Scientist: The target is single-stranded DNA-binding protein, which coats exposed DNA during replication and repair. The site spans several strands, part of a helix and a loop, and the design is a 64-residue minibinder that meets it with two helices.

Target sequence: MAGVNKVMIIGHLGQDPELRTMQNGEGVCSMSVATSESWTDQAGNKVTRTEWHKIVMYRKLAEIAGKYLRKGSQVYIEGKLQTRKWTDQNGVERYVTEIIASSMNMLGGSNQNQAQNNAGKQNESQNNQVMTEEEAREARQVQNNFDDDIPF

Starting binder sequence: SPLEMQEFMRQNVEQALRIAARLGEMLKNAPGEERPAMAKLFREFSEGYARVMALFRERSAALQ

What kind of evidence do we have?

Colleague: Every structure and every effect on binding here is computed, not measured. Each candidate alters the parent, meaning the best design so far, and is compared with it.

Scientist: What does E4F do, near the start of the binder's first helix?

Colleague: Predicted binding is much weaker. E4 forms a salt bridge with the target's K67, and with phenylalanine there the binder has no reliable placement. Losing the charge that pairs with the lysine is a likely cause, so E4 stays.

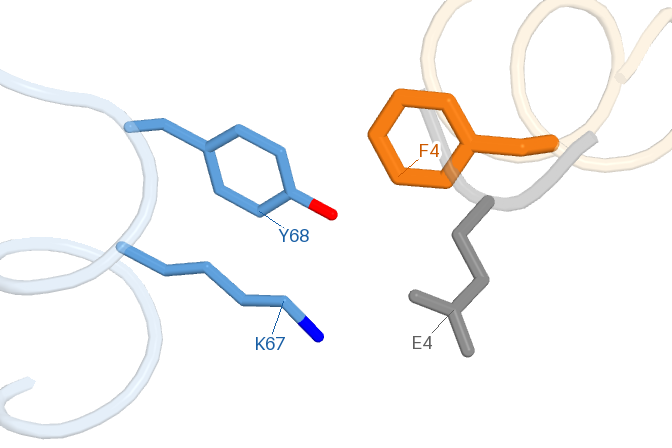
E4F on the parent's pose, with the old side chain in gray, the new one in orange, and target residues K67 and Y68 in blue. Dashes in these pictures mark polar contacts in a single prediction; the text counts only contacts that most of the models share.

Scientist: And A39R, in the second helix?

Colleague: It comes out about level in the prediction and is not kept. The binder shifts, but neither alanine nor arginine makes a lasting contact with the target, so the added charge seems to find no partner.

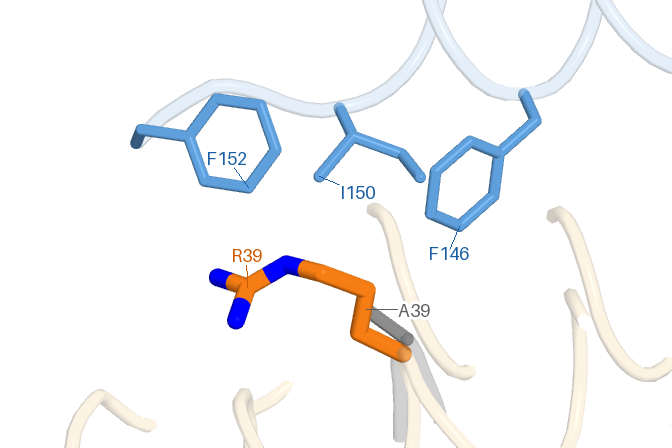
A39R, with the parent laid onto the new pose and target residues F146, I150 and F152.

Scientist: What about F45A, further along that helix?

Colleague: That candidate is predicted to bind far more weakly. The parent's ring rests against the target's I10, Y76, N105 and L107, while the alanine version finds no dependable pose. A methyl group probably leaves most of that surface uncovered.

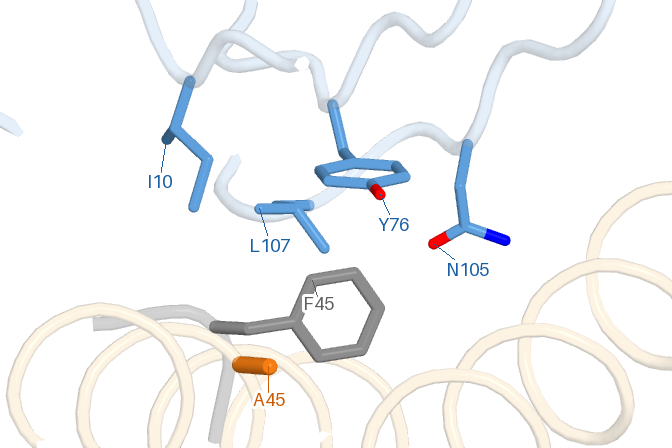
F45A on the parent's pose, with target residues I10, Y76, N105 and L107.

Scientist: How does G48V fare, a turn later?

Colleague: It falls far behind in the prediction. The glycine just grazes the target's Q74, L107 and G108, and with valine the complex becomes uncertain. I infer that the helix passes too close to the target here to fit a branched side chain comfortably.

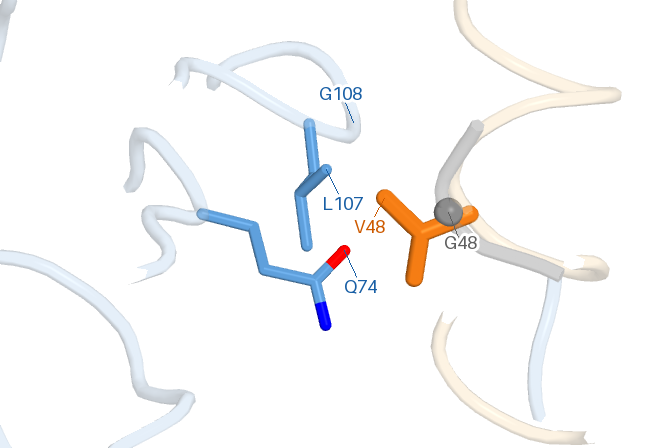
G48V on the parent's pose, with target residues Q74, L107 and G108.

Scientist: What happens with L55E, toward the end of the second helix?

Colleague: Predicted binding is stronger, and this candidate becomes the parent. The leucine has no stable contact, whereas the glutamate brushes the target's G109 in a shifted pose. A polar side chain may suit the exposed backbone of that loop better, though so light a touch hardly explains the gain.

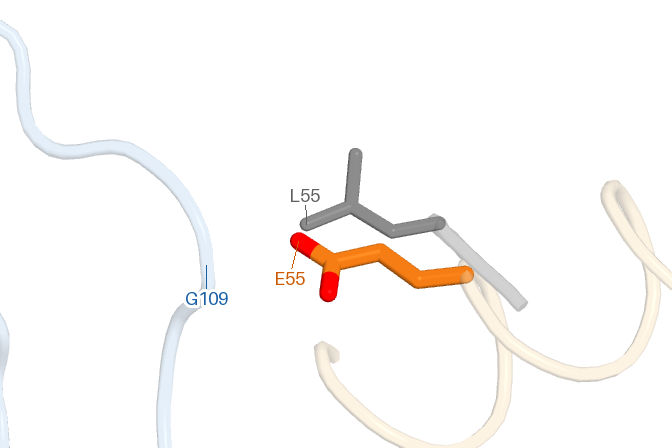
L55E beside target residue G109.

Scientist: On that parent, what does F45H do?

Colleague: It makes predicted binding much weaker. Here the phenylalanine lies against the target's I10, Y76 and L107, and histidine leaves the binder without a convincing position. Histidine keeps a ring, but a smaller and more polar one, which probably matches those largely nonpolar neighbours poorly.

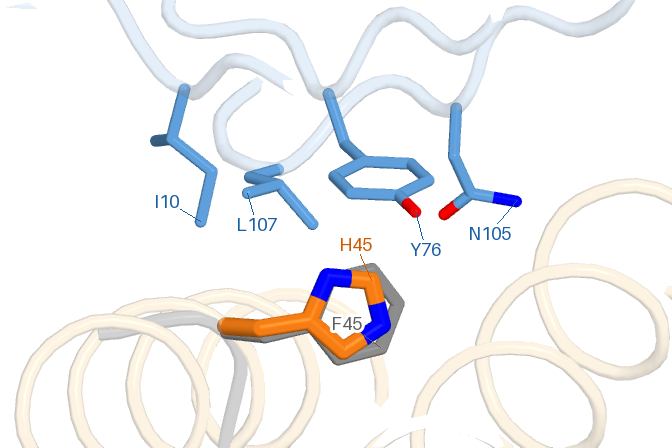
F45H on the parent's pose, with target residues I10, Y76, N105 and L107.

Scientist: And A16T, in the middle of the first helix?

Colleague: It comes out far behind in the prediction. Alanine only skims the target's N105, and threonine hydrogen-bonds to it. But the pose moves, the binder's N12 loses its backbone and side-chain hydrogen bonds to N105, and its I19 no longer rests on that residue. The new bond appears to cost more than it brings.

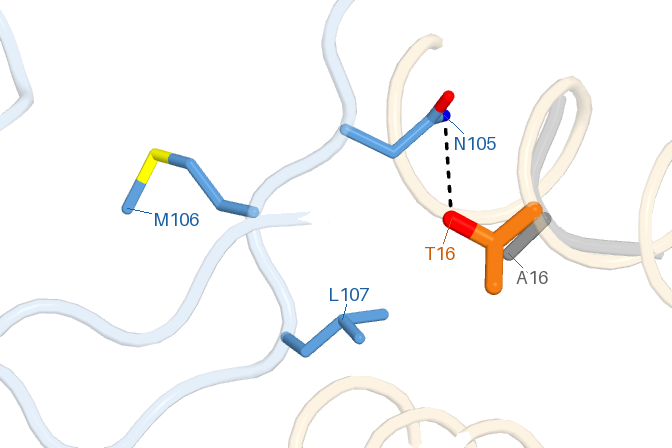
A16T, with the parent laid onto the new pose and target residues N105, M106 and L107.

Scientist: What comes of E55H?

Colleague: The candidate is predicted to bind much more weakly, so E55 stays. The glutamate's faint contact with the target's G109 gives way to a complex with no trustworthy arrangement. Charge or shape may matter, but the contacts don't account for so large a drop.

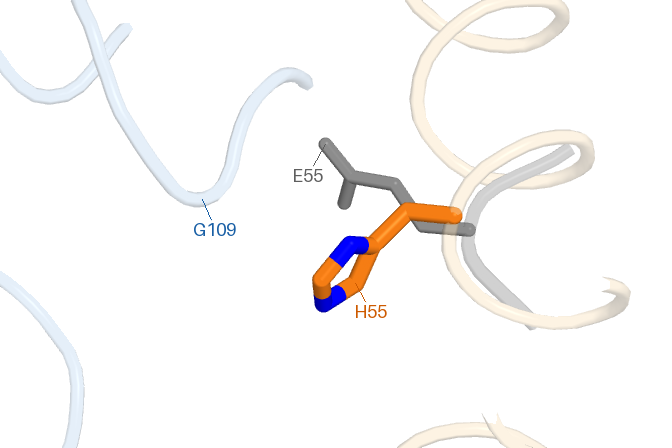
E55H on the parent's pose, with target residue G109.

Scientist: How about V52S, one turn earlier?

Colleague: This one is predicted to bind more tightly, and it becomes the parent, carrying L55E along. Valine leans on the target's L107, whereas serine hydrogen-bonds to the backbone of the target's M106 and G108. As the pose adjusts, the binder's R51 gains a hydrogen bond to the backbone of G108, and its E55 to that of G109. Glycines offer mainly backbone to a partner, so a small hydroxyl side chain plausibly suits this loop and lets its neighbours reach it too.

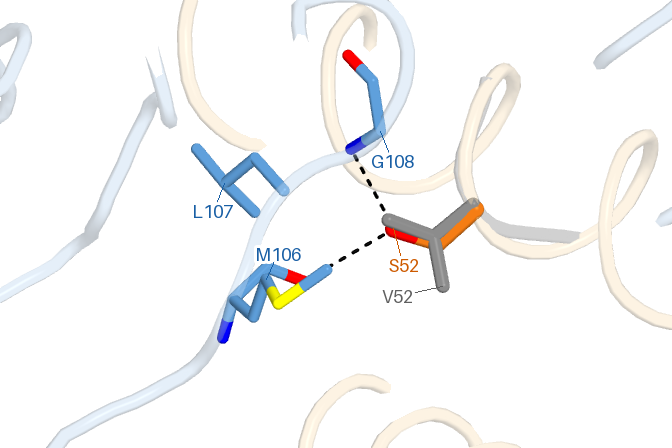
V52S, with the earlier binder laid onto the new pose and target residues M106, L107 and G108.

Scientist: What does L17P do in the first helix?

Colleague: Predicted binding is far weaker. Neither this parent's leucine nor the proline holds a steady contact with the target, yet the binder takes a different pose. Proline lacks the backbone amide hydrogen that a helix uses, so it probably distorts the helix that presents the binder's N12, Q15 and I19.

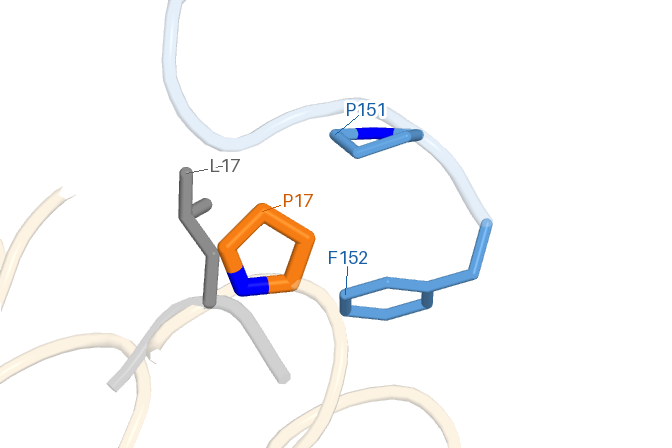
L17P, with the parent laid onto the new pose and target residues P151 and F152.

Scientist: And F45H, now that the parent has S52?

Colleague: Again it lands far behind in the prediction. Phenylalanine covers the target's I10, Y76, N105 and L107, and the histidine version cannot be placed with confidence. The added hydrogen bonds at the loop apparently don't make up for that packing.

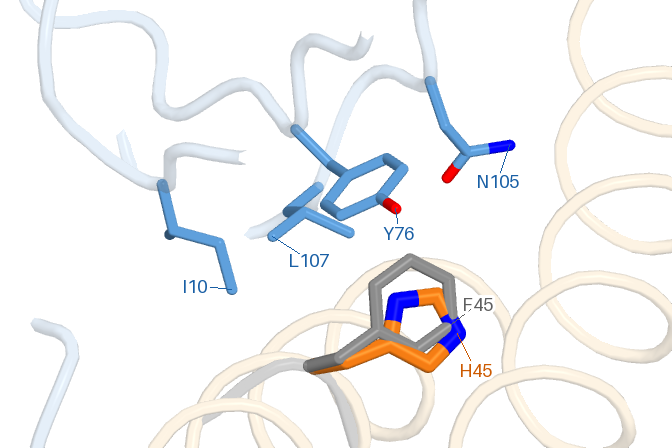
F45H on the pose of the S52 parent, with target residues I10, Y76, N105 and L107.

Scientist: What about F45I?

Colleague: It too is predicted to bind much more weakly. In place of the ring's contacts with that same patch, there is no well-defined complex. Isoleucine is hydrophobic, so that property alone seems insufficient. Taken with alanine and histidine, it suggests a need for a large, flat, nonpolar side chain.

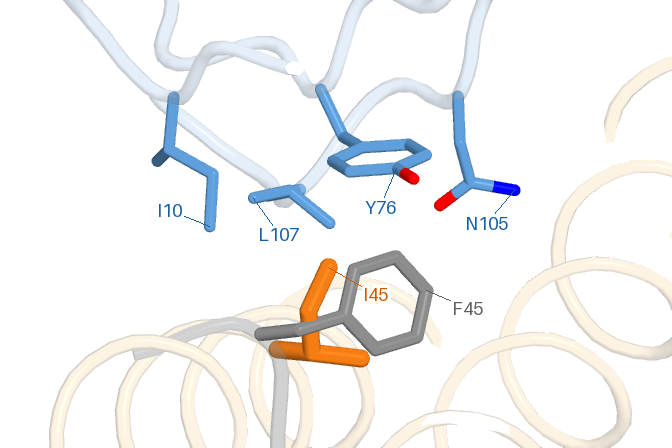
F45I among target residues I10, Y76, N105 and L107.

Scientist: How does Q15L, in the first helix, compare?

Colleague: Predicted binding is much weaker. Glutamine hydrogen-bonds to the target's S103 and N105 and to the backbone of M104, and it also lies against N105. With leucine, no reliable pose emerges. Its side chain is similar in size but cannot form hydrogen bonds, which this polar stretch of strand probably requires.

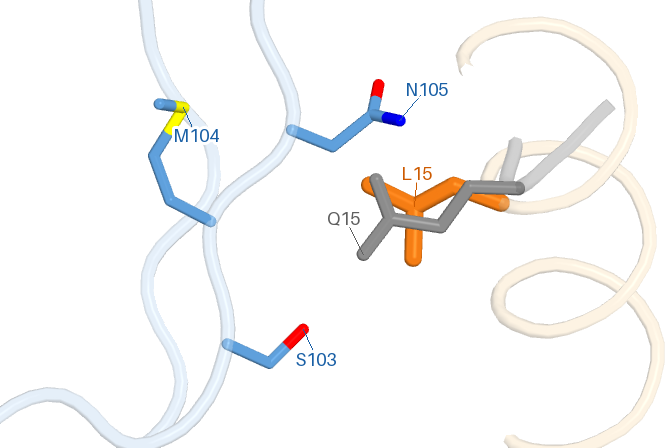
Q15L on the parent's pose, with target residues S103, M104 and N105.

Scientist: And A16G, next door?

Colleague: It comes out ahead in the prediction and joins L55E and V52S in the parent. Glycine, like alanine, only grazes the target's N105. The pose shifts, and the binder's Q11 loses its contact with the target's F152, so the contacts offer no clear explanation. Since threonine does badly here, less bulk may let the helix settle better against N105, even though glycine usually makes a helix less stable.

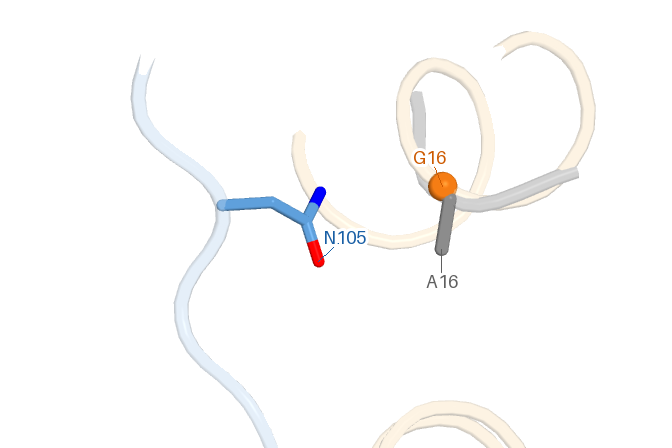
A16G beside target residue N105.

Scientist: What is the effect of E44L, in the second helix?

Colleague: Predicted binding is essentially unchanged, and the parent keeps E44. Glutamate lightly touches the target's I10, and leucine, in a shifted pose, brushes both I10 and L107. These contacts are probably too glancing for a hydrophobic side chain to pay off.

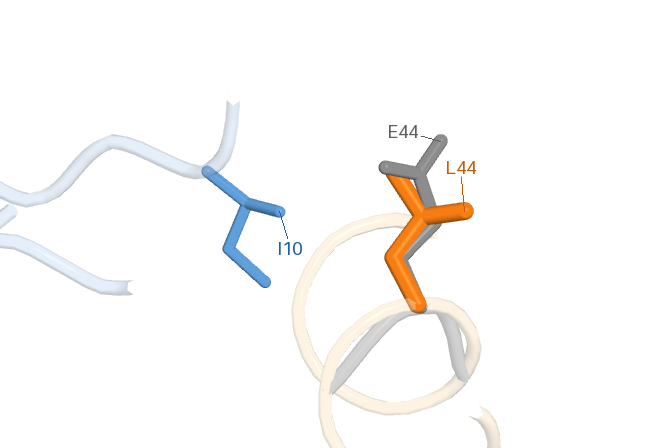
E44L, with the parent laid onto the new pose and target residue I10.

Scientist: And A21D, in the first helix?

Colleague: The prediction puts it about even with the parent, so it isn't carried forward. Neither residue keeps up any contact with the target, which fits a position outside the interface.

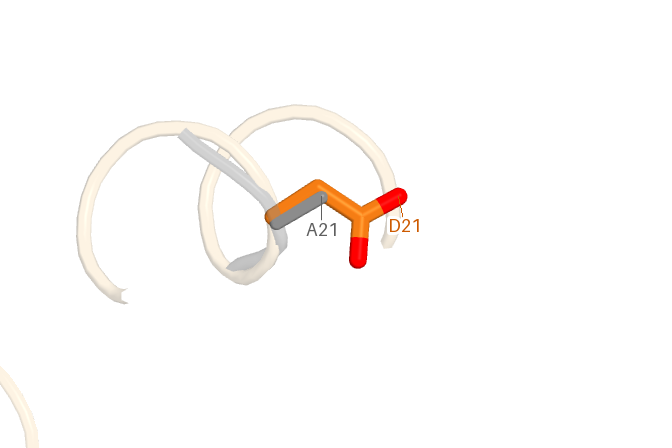
A21D, with the parent laid onto the new pose and no target residue near enough to draw.

Scientist: What does G48I do?

Colleague: The candidate is predicted to bind far more weakly. In this parent, the backbone of G48 hydrogen-bonds to the backbone of the target's G108. Isoleucine instead presses against the target's Q74 and L107, the binder moves, and its R51 loses its hydrogen bonds to Q74 and G108 along with its packing on G108. As with valine, the extra bulk seems to hold the helix away from the loop.

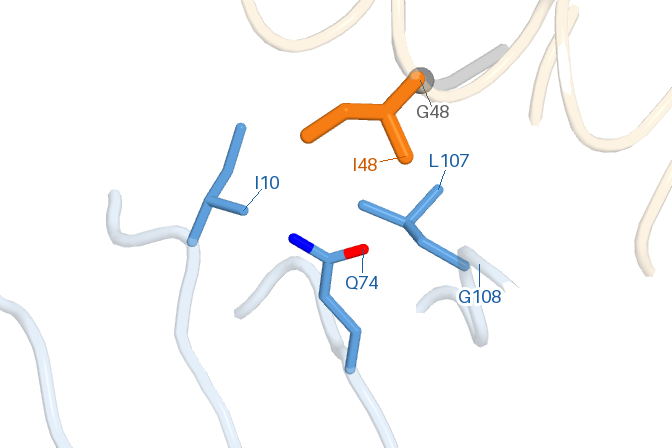
G48I, with the parent laid onto the new pose and target residues I10, Q74, L107 and G108.

Scientist: How does R51K turn out, on the same helix?

Colleague: Predicted binding is about the same, and R51 stays. Lysine still lies against the target's G108 but lacks arginine's hydrogen bonds to Q74 and the G108 backbone. The binder's E55 now rests on G109, giving up its hydrogen bond there and its packing on G108. Those bonds therefore look dispensable when a long, positive side chain remains, and losing R51's bonds may not be the whole story for G48I.

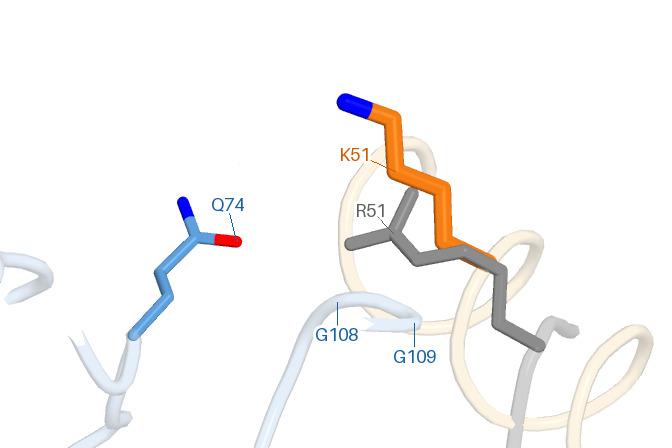
R51K with target residues Q74, G108 and G109.

Scientist: What about I19S, in the first helix?

Colleague: It comes out behind in the prediction and is not kept. Isoleucine sits against the target's Y76 and N105. Serine still touches Y76 and hydrogen-bonds to N105, and the shifted pose brings the binder's L23 onto Y76. However, the binder's N12 loses a hydrogen bond to N105, and its Q15 loses those to S103 and the M104 backbone. As with A16T, a new partner for N105 seems to upset the existing network.

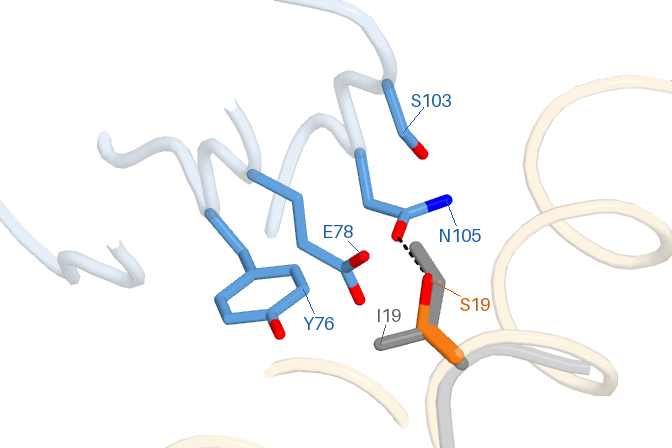
I19S, with the parent laid onto the new pose and target residues Y76, E78, S103 and N105.

Scientist: Which design is best overall?

Colleague: The one combining A16G, V52S and L55E. It is predicted to bind much more tightly than the starting design, and its interface is modelled with confidence.

Final binder sequence: SPLEMQEFMRQNVEQGLRIAARLGEMLKNAPGEERPAMAKLFREFSEGYARSMAEFRERSAALQ

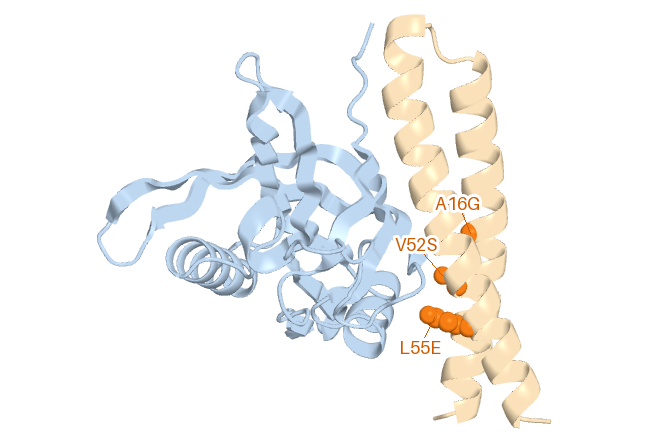
The whole final complex, with the target in pale blue, the binder in pale orange, and the changes A16G, V52S and L55E as orange spheres.

Scientist: So what does this target want from a binder?

Colleague: On the binder's first helix, the predictions favor an acidic residue at position 4 facing the target's K67, and the amides of N12 and Q15 bonding to the target's strand from S103 to M106. Beside them, they favor glycine at 16 and a hydrophobic side chain at 19, against the target's Y76 and N105. The modelled interface also has the binder's M5 and F8 on the target's Y68, its R22 paired with E78, and its M26 and L41 on M8, though no candidate changes those residues or N12.

On the second helix, the predictions favor phenylalanine at 45, over the target's Y76, N105 and L107. They also favor a close, polar fit to the target's loop, with glycine at 48, arginine or lysine at 51, serine at 52 and glutamate at 55.

They disfavor added bulk at 16 or 48, a smaller or more polar residue at 45, histidine at 55, proline within the first helix, and nonpolar replacements for E4 or Q15. A new contact is worth judging by what it displaces, since several candidates gain one and still fall behind in the prediction.